The starting design is a nanobody modelled against a DUF4248 domain-containing protein from Bacteroidales.

Target sequence: MRKQSKVFIKKTFYYMNEPNFRIRPYSKRELAKLYFPDTNNEESAIANLRNLMKHNPDLITELKKAYYKPHNKTFTPKQTGIIVQYLGEP

Starting nanobody: QVQLQESGGGLVQPGGSLRLSCAASGGDDSDVIMSWVRQAPGEGREWVSSIFTYTDSTFYADSVKGRFTIARDNVKNTLYLLMDSLKSDDTAVYYCAKGSVVRGRPRLYHWGQGTQVTVSS

Predicted complex (target, then binder):
Amino acid sequence: MRKQSKVFIKKTFYYMNEPNFRIRPYSKRELAKLYFPDTNNEESAIANLRNLMKHNPDLITELKKAYYKPHNKTFTPKQTGIIVQYLGEP
Amino acid sequence: QVQLQESGGGLVQPGGSLRLSCAASGGDDSDVIMSWVRQAPGEGREWVSSIFTYTDSTFYADSVKGRFTIARDNVKNTLYLLMDSLKSDDTAVYYCAKGSVVRGRPRLYHWGQGTQVTVSS
Repeated sequence: MRKQSKVFIKKTFYYMNEPNFRIRPYSKRELAKLYFPDTNNEESAIANLRNLMKHNPDLITELKKAYYKPHNKTFTPKQTGIIVQYLGEP
Repeated sequence: QVQLQESGGGLVQPGGSLRLSCAASGGDDSDVIMSWVRQAPGEGREWVSSIFTYTDSTFYADSVKGRFTIARDNVKNTLYLLMDSLKSDDTAVYYCAKGSVVRGRPRLYHWGQGTQVTVSS
């Protein structure tokens, strides 16, 4: 059973006029660069994103339900939305 | 562009039940979370409950766990809050909000106008 040891939702909120990040299809290269903008090597940024994702088992479970496979080069809009739910916006 | 309209509030006795609705209109594919937030007179806004829009995972403040249920109807694009076992402390304006997640916190950038819930004997 999944352990809920961390507070996901805090009592403080951000108010914004519009979002900076859009849910749409992303390549792994594109999304990895957004999450790791200071990593110049694209393969290293992709590896960093993969490592961050695999350390979140709930995220991996939901991505599998959304037909994600590790060798795919792109994320669908649904897969991107799931990623943002668990990792937050880049 | 996104518009949120709450309804279903009213006056209810302690121990009673209410169902709040929030009709959403206008498209925005950036939202990954919908929430209920309440504000009692003279107080700040208090988070009540949230639902992830892509996985339907639900979250509740400790003060409402076991008494309130958040739910979505994807076909009607409507968010619900089922409130049971209401207490006087639940008296507040209840707001529907949509947004995203930043650093483990909701980033709520679309808000409704609120609906009043009053629990009084």

All structures and binding effects here are predictions, and experiments might show otherwise. Residues are numbered sequentially along each chain, without an antibody numbering scheme.

The binder's CDR2 loop lies against a helical patch, where its Phe52, Tyr54 and Thr55 gather around the target's Gln85. Nearby, Val32 of CDR1 rests on the target's Ile23, Val84 and Gln85. CDR3 engages the target's Glu89 through Ser100, Val101 and Arg107, and also runs along the target from Ile9 to Pro19, a stretch that framework residues touch too. This design is our initial baseline.

## Arginine 105 to tyrosine

Changing arginine 105 to tyrosine in CDR3 leaves the ranking about level, so the baseline stays. The arginine lies against the target's Lys10 and Tyr14 and hydrogen-bonds to its Thr12, while the tyrosine finds no lasting partner. Those contacts seem to add little to predicted binding.

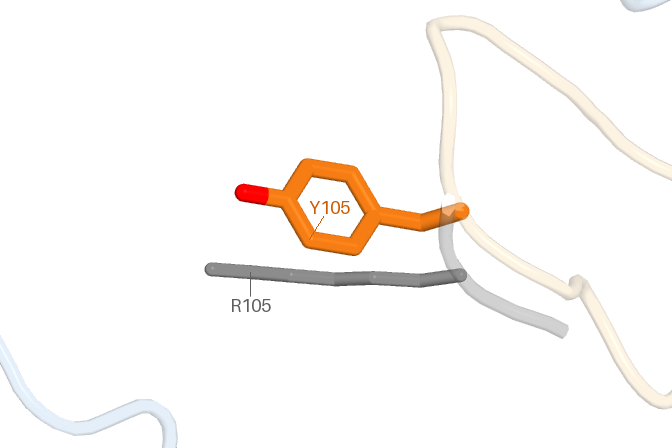
Arginine 105 to tyrosine, with the old side chain in gray overlaid on the new in orange; target residues, blue in other close-ups, are too distant to appear. The close-ups each come from a single predicted structure, whose polar contacts are dashed; the text goes by what most predictions agree on, which may be fewer bonds.

## Threonine 58 to isoleucine

With threonine 58 to isoleucine in CDR2, the design ranks higher and becomes the baseline. Neither side chain holds a contact with the target, so the effect is presumably indirect. The binder's Thr55 gains packing against the target's Gln85, while its Val37 and Trp47 leave the target's Phe13 and its Phe52 leaves the target's Tyr86. We carry Ile58 forward.

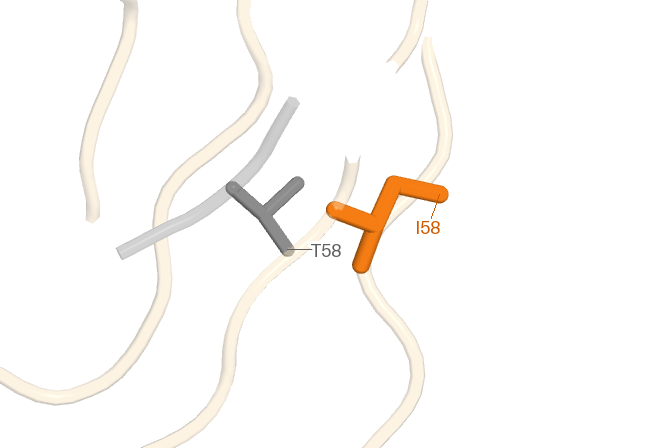
Threonine 58 to isoleucine, with no target residue near enough to draw.

## Positions 55 and 109

Pairing threonine 55 to glutamine in CDR2 with tyrosine 109 to phenylalanine in CDR3 ranks far lower. In the baseline, Thr55 nestles among the target's Glu62, Ile82 and Gln85, hydrogen-bonding to the last, and Tyr109 rests on the target's Pro19. The variant cannot be placed reliably, and we cannot blame either replacement alone.

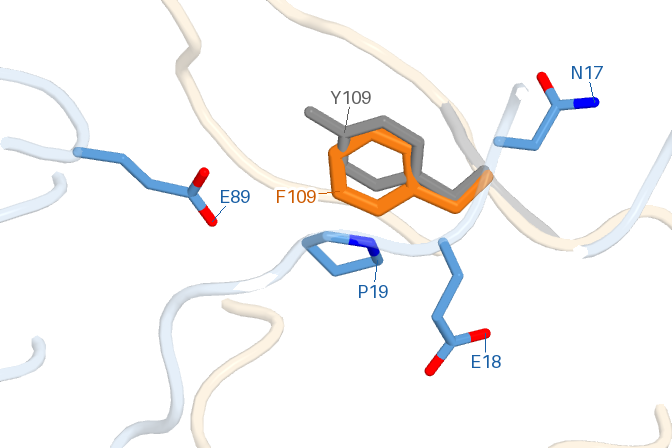
Tyrosine 109 to phenylalanine, overlaid on the baseline pose by the target's Asn17, Glu18, Pro19 and Glu89.

## Threonine 55 to serine

The replacement of threonine 55 to serine is strongly disfavored by the calculation. Serine still hydrogen-bonds to the target's Gln85 and touches its Glu62, but packing against Ile82 and Gln85 disappears and the binder shifts. Serine keeps threonine's hydroxyl and lacks its methyl group, which suggests that this small nonpolar piece helps seat CDR2.

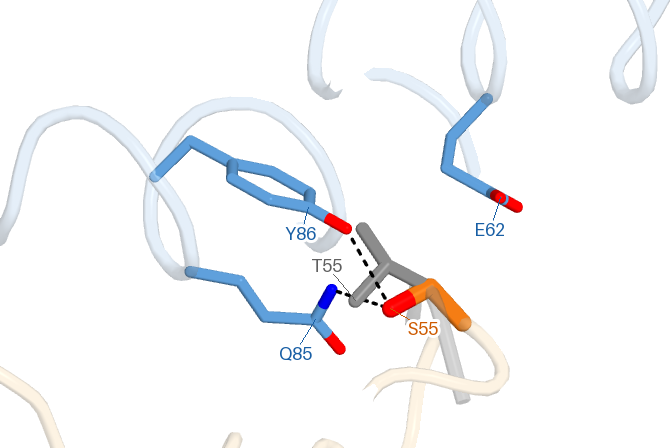
Threonine 55 to serine, beside the target's Glu62, Gln85 and Tyr86.

## Tyrosine 109 to asparagine

Taking tyrosine 109 to asparagine gives a design that ranks lower. The ring's contact with the target's Pro19 goes, the short amide supplies no substitute, and CDR1 loses some contacts as well. Aromatic rings often stack well on proline, which may be what asparagine is missing.

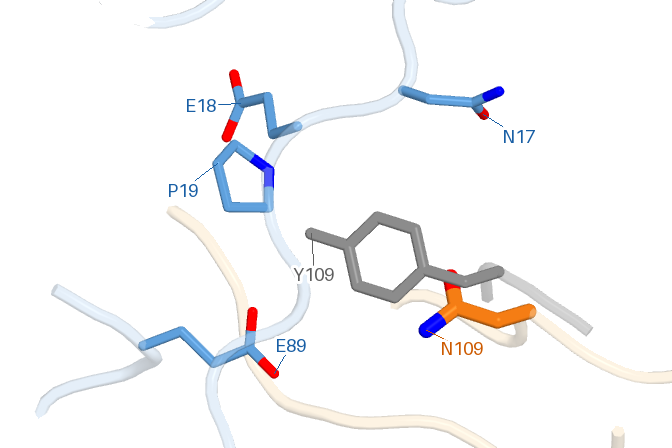
Tyrosine 109 to asparagine, near the target's Asn17, Glu18, Pro19 and Glu89.

## Valine 101 to leucine

In CDR3, valine 101 to leucine ranks much lower. Both residues touch the target's Gln85 and share a backbone hydrogen bond with its Glu89, but leucine loses contact with the target's Gly88, and the pose moves. Leucine branches farther from the backbone than valine, and that shape may fit poorly against the glycine.

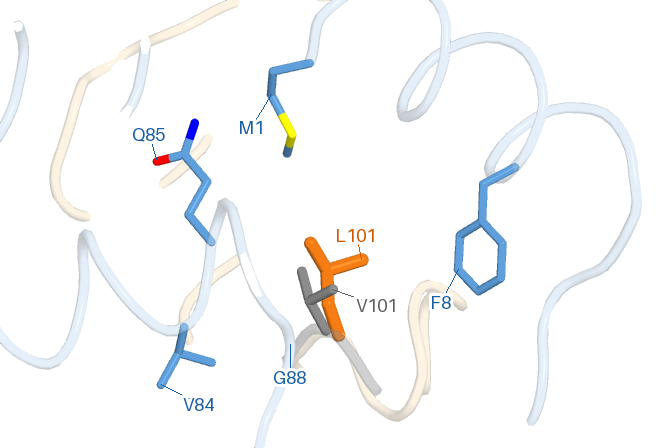
Valine 101 to leucine, with target residues including Val84, Gln85 and Gly88.

## Tyrosine 54 to asparagine

For tyrosine 54 to asparagine in CDR2, the ranking is far lower. The tyrosine covers the target's Ile23, Lys78 and Gly81, whereas the asparagine design has no dependable pose. A glycine leaves room on the face of a helix, and a broad ring plausibly fills it better than a small polar group.

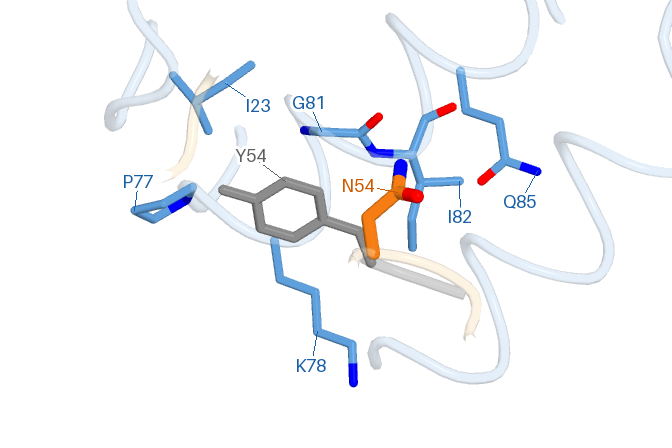
Tyrosine 54 to asparagine, overlaid on the baseline pose near the target's Ile23, Lys78 and Gly81.

## Positions 54 and 108

Together, tyrosine 54 to phenylalanine and leucine 108 to proline rank lower. Phenylalanine keeps the ring's contacts with the target's Ile23, Lys78 and Gly81, and neither residue at CDR3 position 108 steadily touches the target. Still, the pose shifts, and the binder's Val102 leaves the target's Glu89. Proline may distort the loop, but we cannot separate that from the loss of the tyrosine hydroxyl.

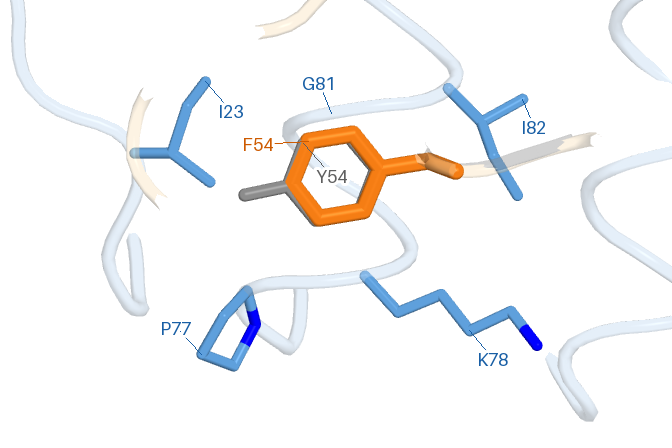
Tyrosine 54 to phenylalanine, among the target's Ile23, Pro77, Lys78, Gly81 and Ile82.

## Tryptophan at 52, threonine at 100

A design combining phenylalanine 52 to tryptophan with serine 100 to threonine is heavily disfavored. In the baseline, Phe52 of CDR2 leans on the target's Gln85, and Ser100 of CDR3 hydrogen-bonds to the target's Glu89. Both replacements add bulk, so crowding is possible, though there is no trustworthy pose in which to check.

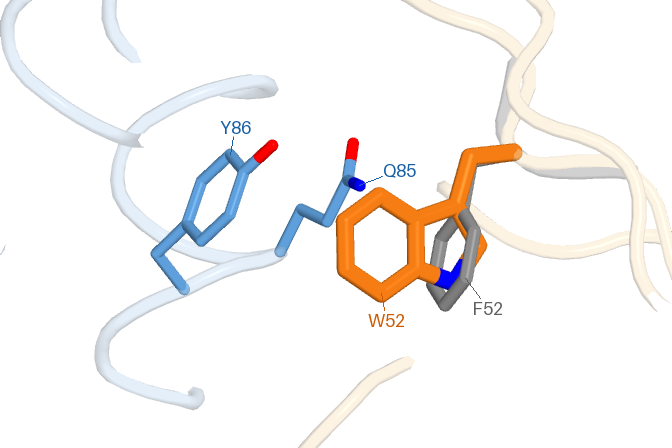
Phenylalanine 52 to tryptophan, overlaid on the baseline pose beside the target's Gln85 and Tyr86.

## Positions 29 and 54

Aspartate 29 to isoleucine in CDR1, together with tyrosine 54 to methionine, ranks far below the baseline. Asp29 only grazes the target's Ile23, while Tyr54 spans that residue and the neighboring helix. The variant's placement is uncertain. Flexible methionine may be a poor substitute for a flat ring, although either replacement could be responsible.

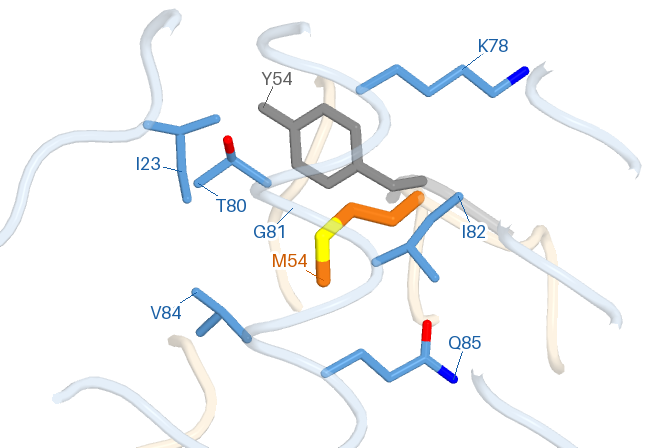
Tyrosine 54 to methionine, overlaid on the baseline pose near the target's Ile23, Lys78 and Gly81.

## Positions 54 and 109

When tyrosine 54 to arginine accompanies tyrosine 109 to aspartate, the design ranks much lower. Charged groups replace the rings that lay on the target's Ile23, Lys78 and Gly81 and on its Pro19, and no reliable complex emerges. Arginine might be repelled by the target's Lys78, but this pair cannot establish that.

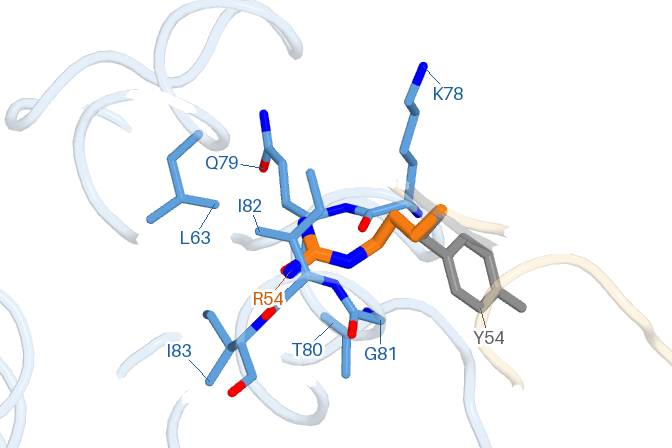
Tyrosine 54 to arginine, overlaid on the baseline pose near the target's Lys78, Gly81 and Ile82.

## Tryptophan at 52, arginine at 100

Phenylalanine 52 to tryptophan, now with serine 100 to arginine, is strongly disfavored by the calculation. The original residues meet the target's Gln85 and Glu89 respectively, and the new ones cannot be located with confidence. Both designs containing Trp52 fare badly, which casts suspicion on the larger ring.

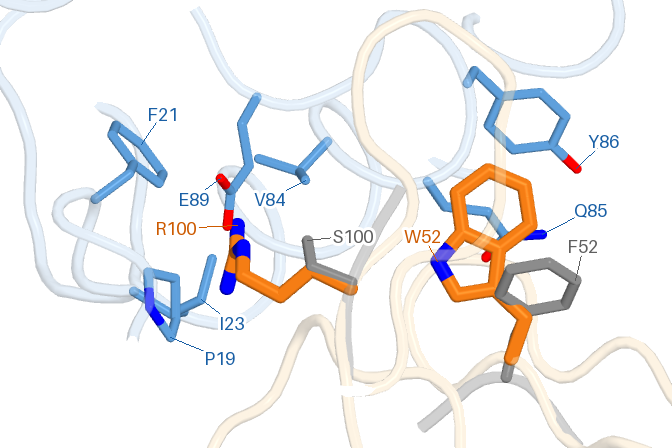
Phenylalanine 52 to tryptophan and serine 100 to arginine, overlaid on the baseline pose with the target's Pro19, Phe21, Gln85, Tyr86 and Glu89.

## Serine 100 to arginine

On its own, serine 100 to arginine ranks about the same as the baseline and is not kept. Where serine hydrogen-bonds to the target's Glu89, arginine forms salt bridges with its Glu18 and Glu89 and hydrogen bonds to its backbone at Pro19 and Phe21.

Costs may offset those gains. The arginine approaches the target's positive Arg22, the binder's Asp31 comes near the target's negative Glu18, and the binder's Val32 and Val102 lose packing. Since arginine alone is tolerated, tryptophan is the likelier problem in the preceding pair.

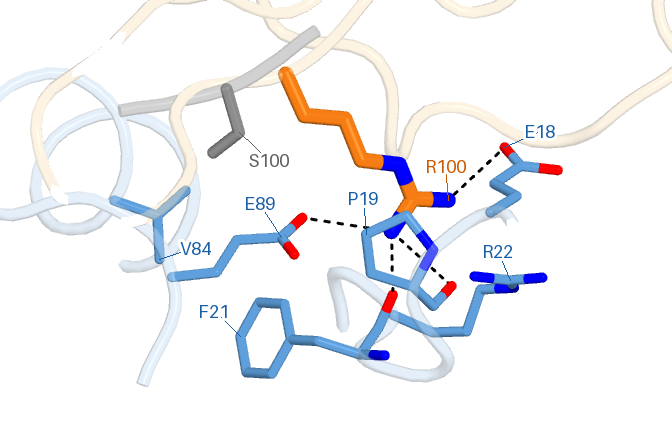
Serine 100 to arginine, among the target's Glu18, Pro19, Phe21, Arg22 and Glu89.

## Tyrosine 54 to alanine

Changing tyrosine 54 to alanine sends the design far lower in the ranking. A methyl group replaces the ring that reached the target's Ile23, Lys78 and Gly81, and the binder has no convincing placement. Asparagine has the same effect, so the common cause is probably the missing ring, more than polarity.

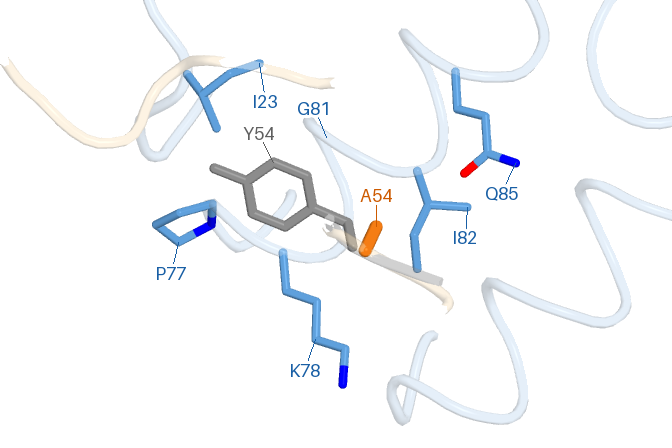
Tyrosine 54 to alanine, overlaid on the baseline pose near the target's Ile23, Lys78 and Gly81.

## Serine 57 to aspartate

In CDR2, serine 57 to aspartate is sharply disfavored. The serine merely brushes the target's Gln85, and the variant yields no reliable pose, so contacts do not explain the size of the drop. A negative charge may be hard to accommodate here, or the loop may change shape.

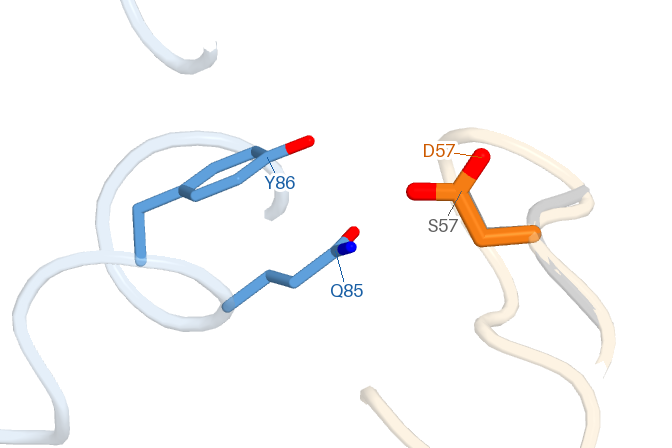
Serine 57 to aspartate, overlaid on the baseline pose beside the target's Gln85 and Tyr86.

## Positions 30 and 109

With serine 30 to aspartate and tyrosine 109 to proline, the design ranks far lower. Ser30 of CDR1 sits against the target's Arg22 and Ile23, hydrogen-bonding to the latter's backbone, while Tyr109 covers the target's Pro19. The new contacts cannot be assigned. Losing the ring could contribute, as with asparagine at 109, but each replacement's share is unknown.

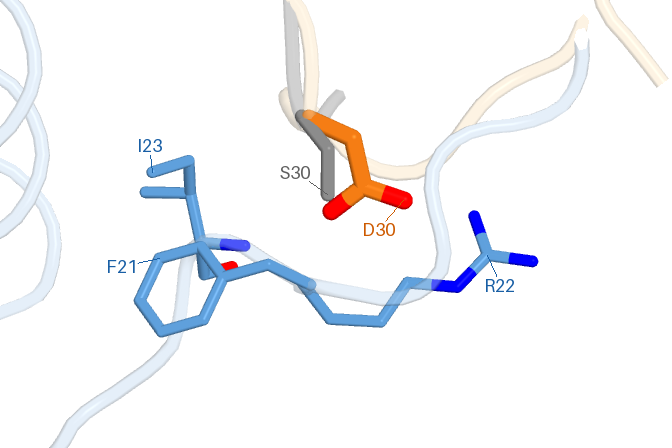
Serine 30 to aspartate, overlaid on the baseline pose by the target's Phe21, Arg22 and Ile23.

## Positions 53 and 101

Threonine 53 to valine, together with valine 101 to isoleucine, ranks higher, and both enter the baseline. CDR2 position 53 has no lasting target contact before or after. Ile101 preserves the packing on the target's Gln85 and Gly88 and the backbone hydrogen bond to its Glu89. Unlike leucine, isoleucine branches at the beta carbon as valine does, which may preserve the fit.

CDR1 also rearranges. Its Asp29 takes over from Asp28 in a salt bridge to the target's Arg22, and from Ser30 in hydrogen-bonding to the backbone of the target's Ile23. Neither replacement can be credited alone.

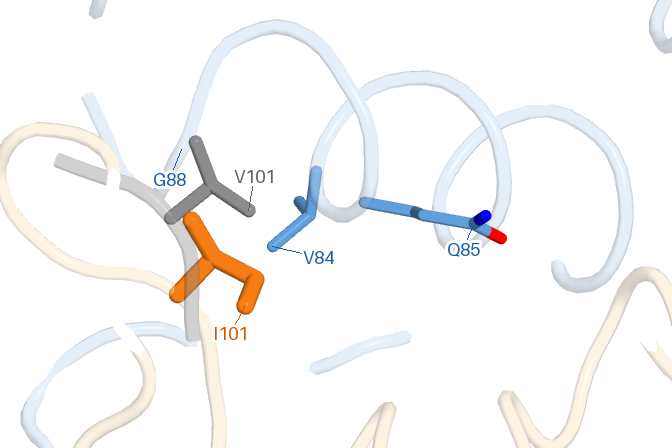
Valine 101 to isoleucine, beside the target's Val84, Gln85 and Gly88.

## What this target wants

The best design overall carries threonine 53 to valine, threonine 58 to isoleucine and valine 101 to isoleucine. It ranks far higher than the start, and its interface is predicted with moderate confidence.

Final nanobody: QVQLQESGGGLVQPGGSLRLSCAASGGDDSDVIMSWVRQAPGEGREWVSSIFVYTDSIFYADSVKGRFTIARDNVKNTLYLLMDSLKSDDTAVYYCAKGSIVRGRPRLYHWGQGTQVTVSS

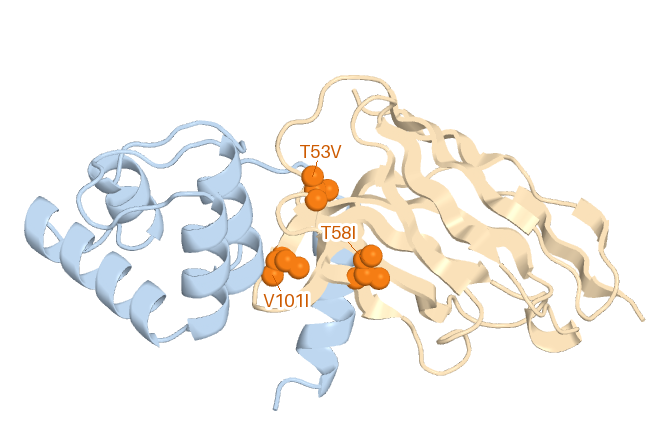
The whole final complex, with the target in pale blue, the binder in pale orange and the side chains that differ from the start as orange spheres.

The predictions favor a close fit around the target's helix from Lys78 to Gln85 and the loops beside it. In the binder's CDR2, that means an aromatic ring at 54 over the target's Gly81, threonine at 55 to combine packing with a hydrogen bond, and phenylalanine at 52. Valine at 53 and isoleucine at 58 accompany these without steady contacts of their own.

In CDR3, they favor a beta-branched hydrophobic residue at 101 against the target's Gly88, a partner for the target's Glu89 at 100, where serine and arginine do about equally well, and tyrosine at 109 on the target's Pro19. CDR1 completes the modelled interface, with Asp29 paired to the target's Arg22 and Val32 against the target's Ile23 and Val84.

The calculation disfavors small side chains at binder position 54, serine at 55, aspartate at 57, leucine at 101, asparagine at 109 and probably tryptophan at 52. Prolines at 108 and 109 are suspect, though seen only in pairs. Across these designs, predicted binding appears to depend more on side-chain shape than on adding polar contacts.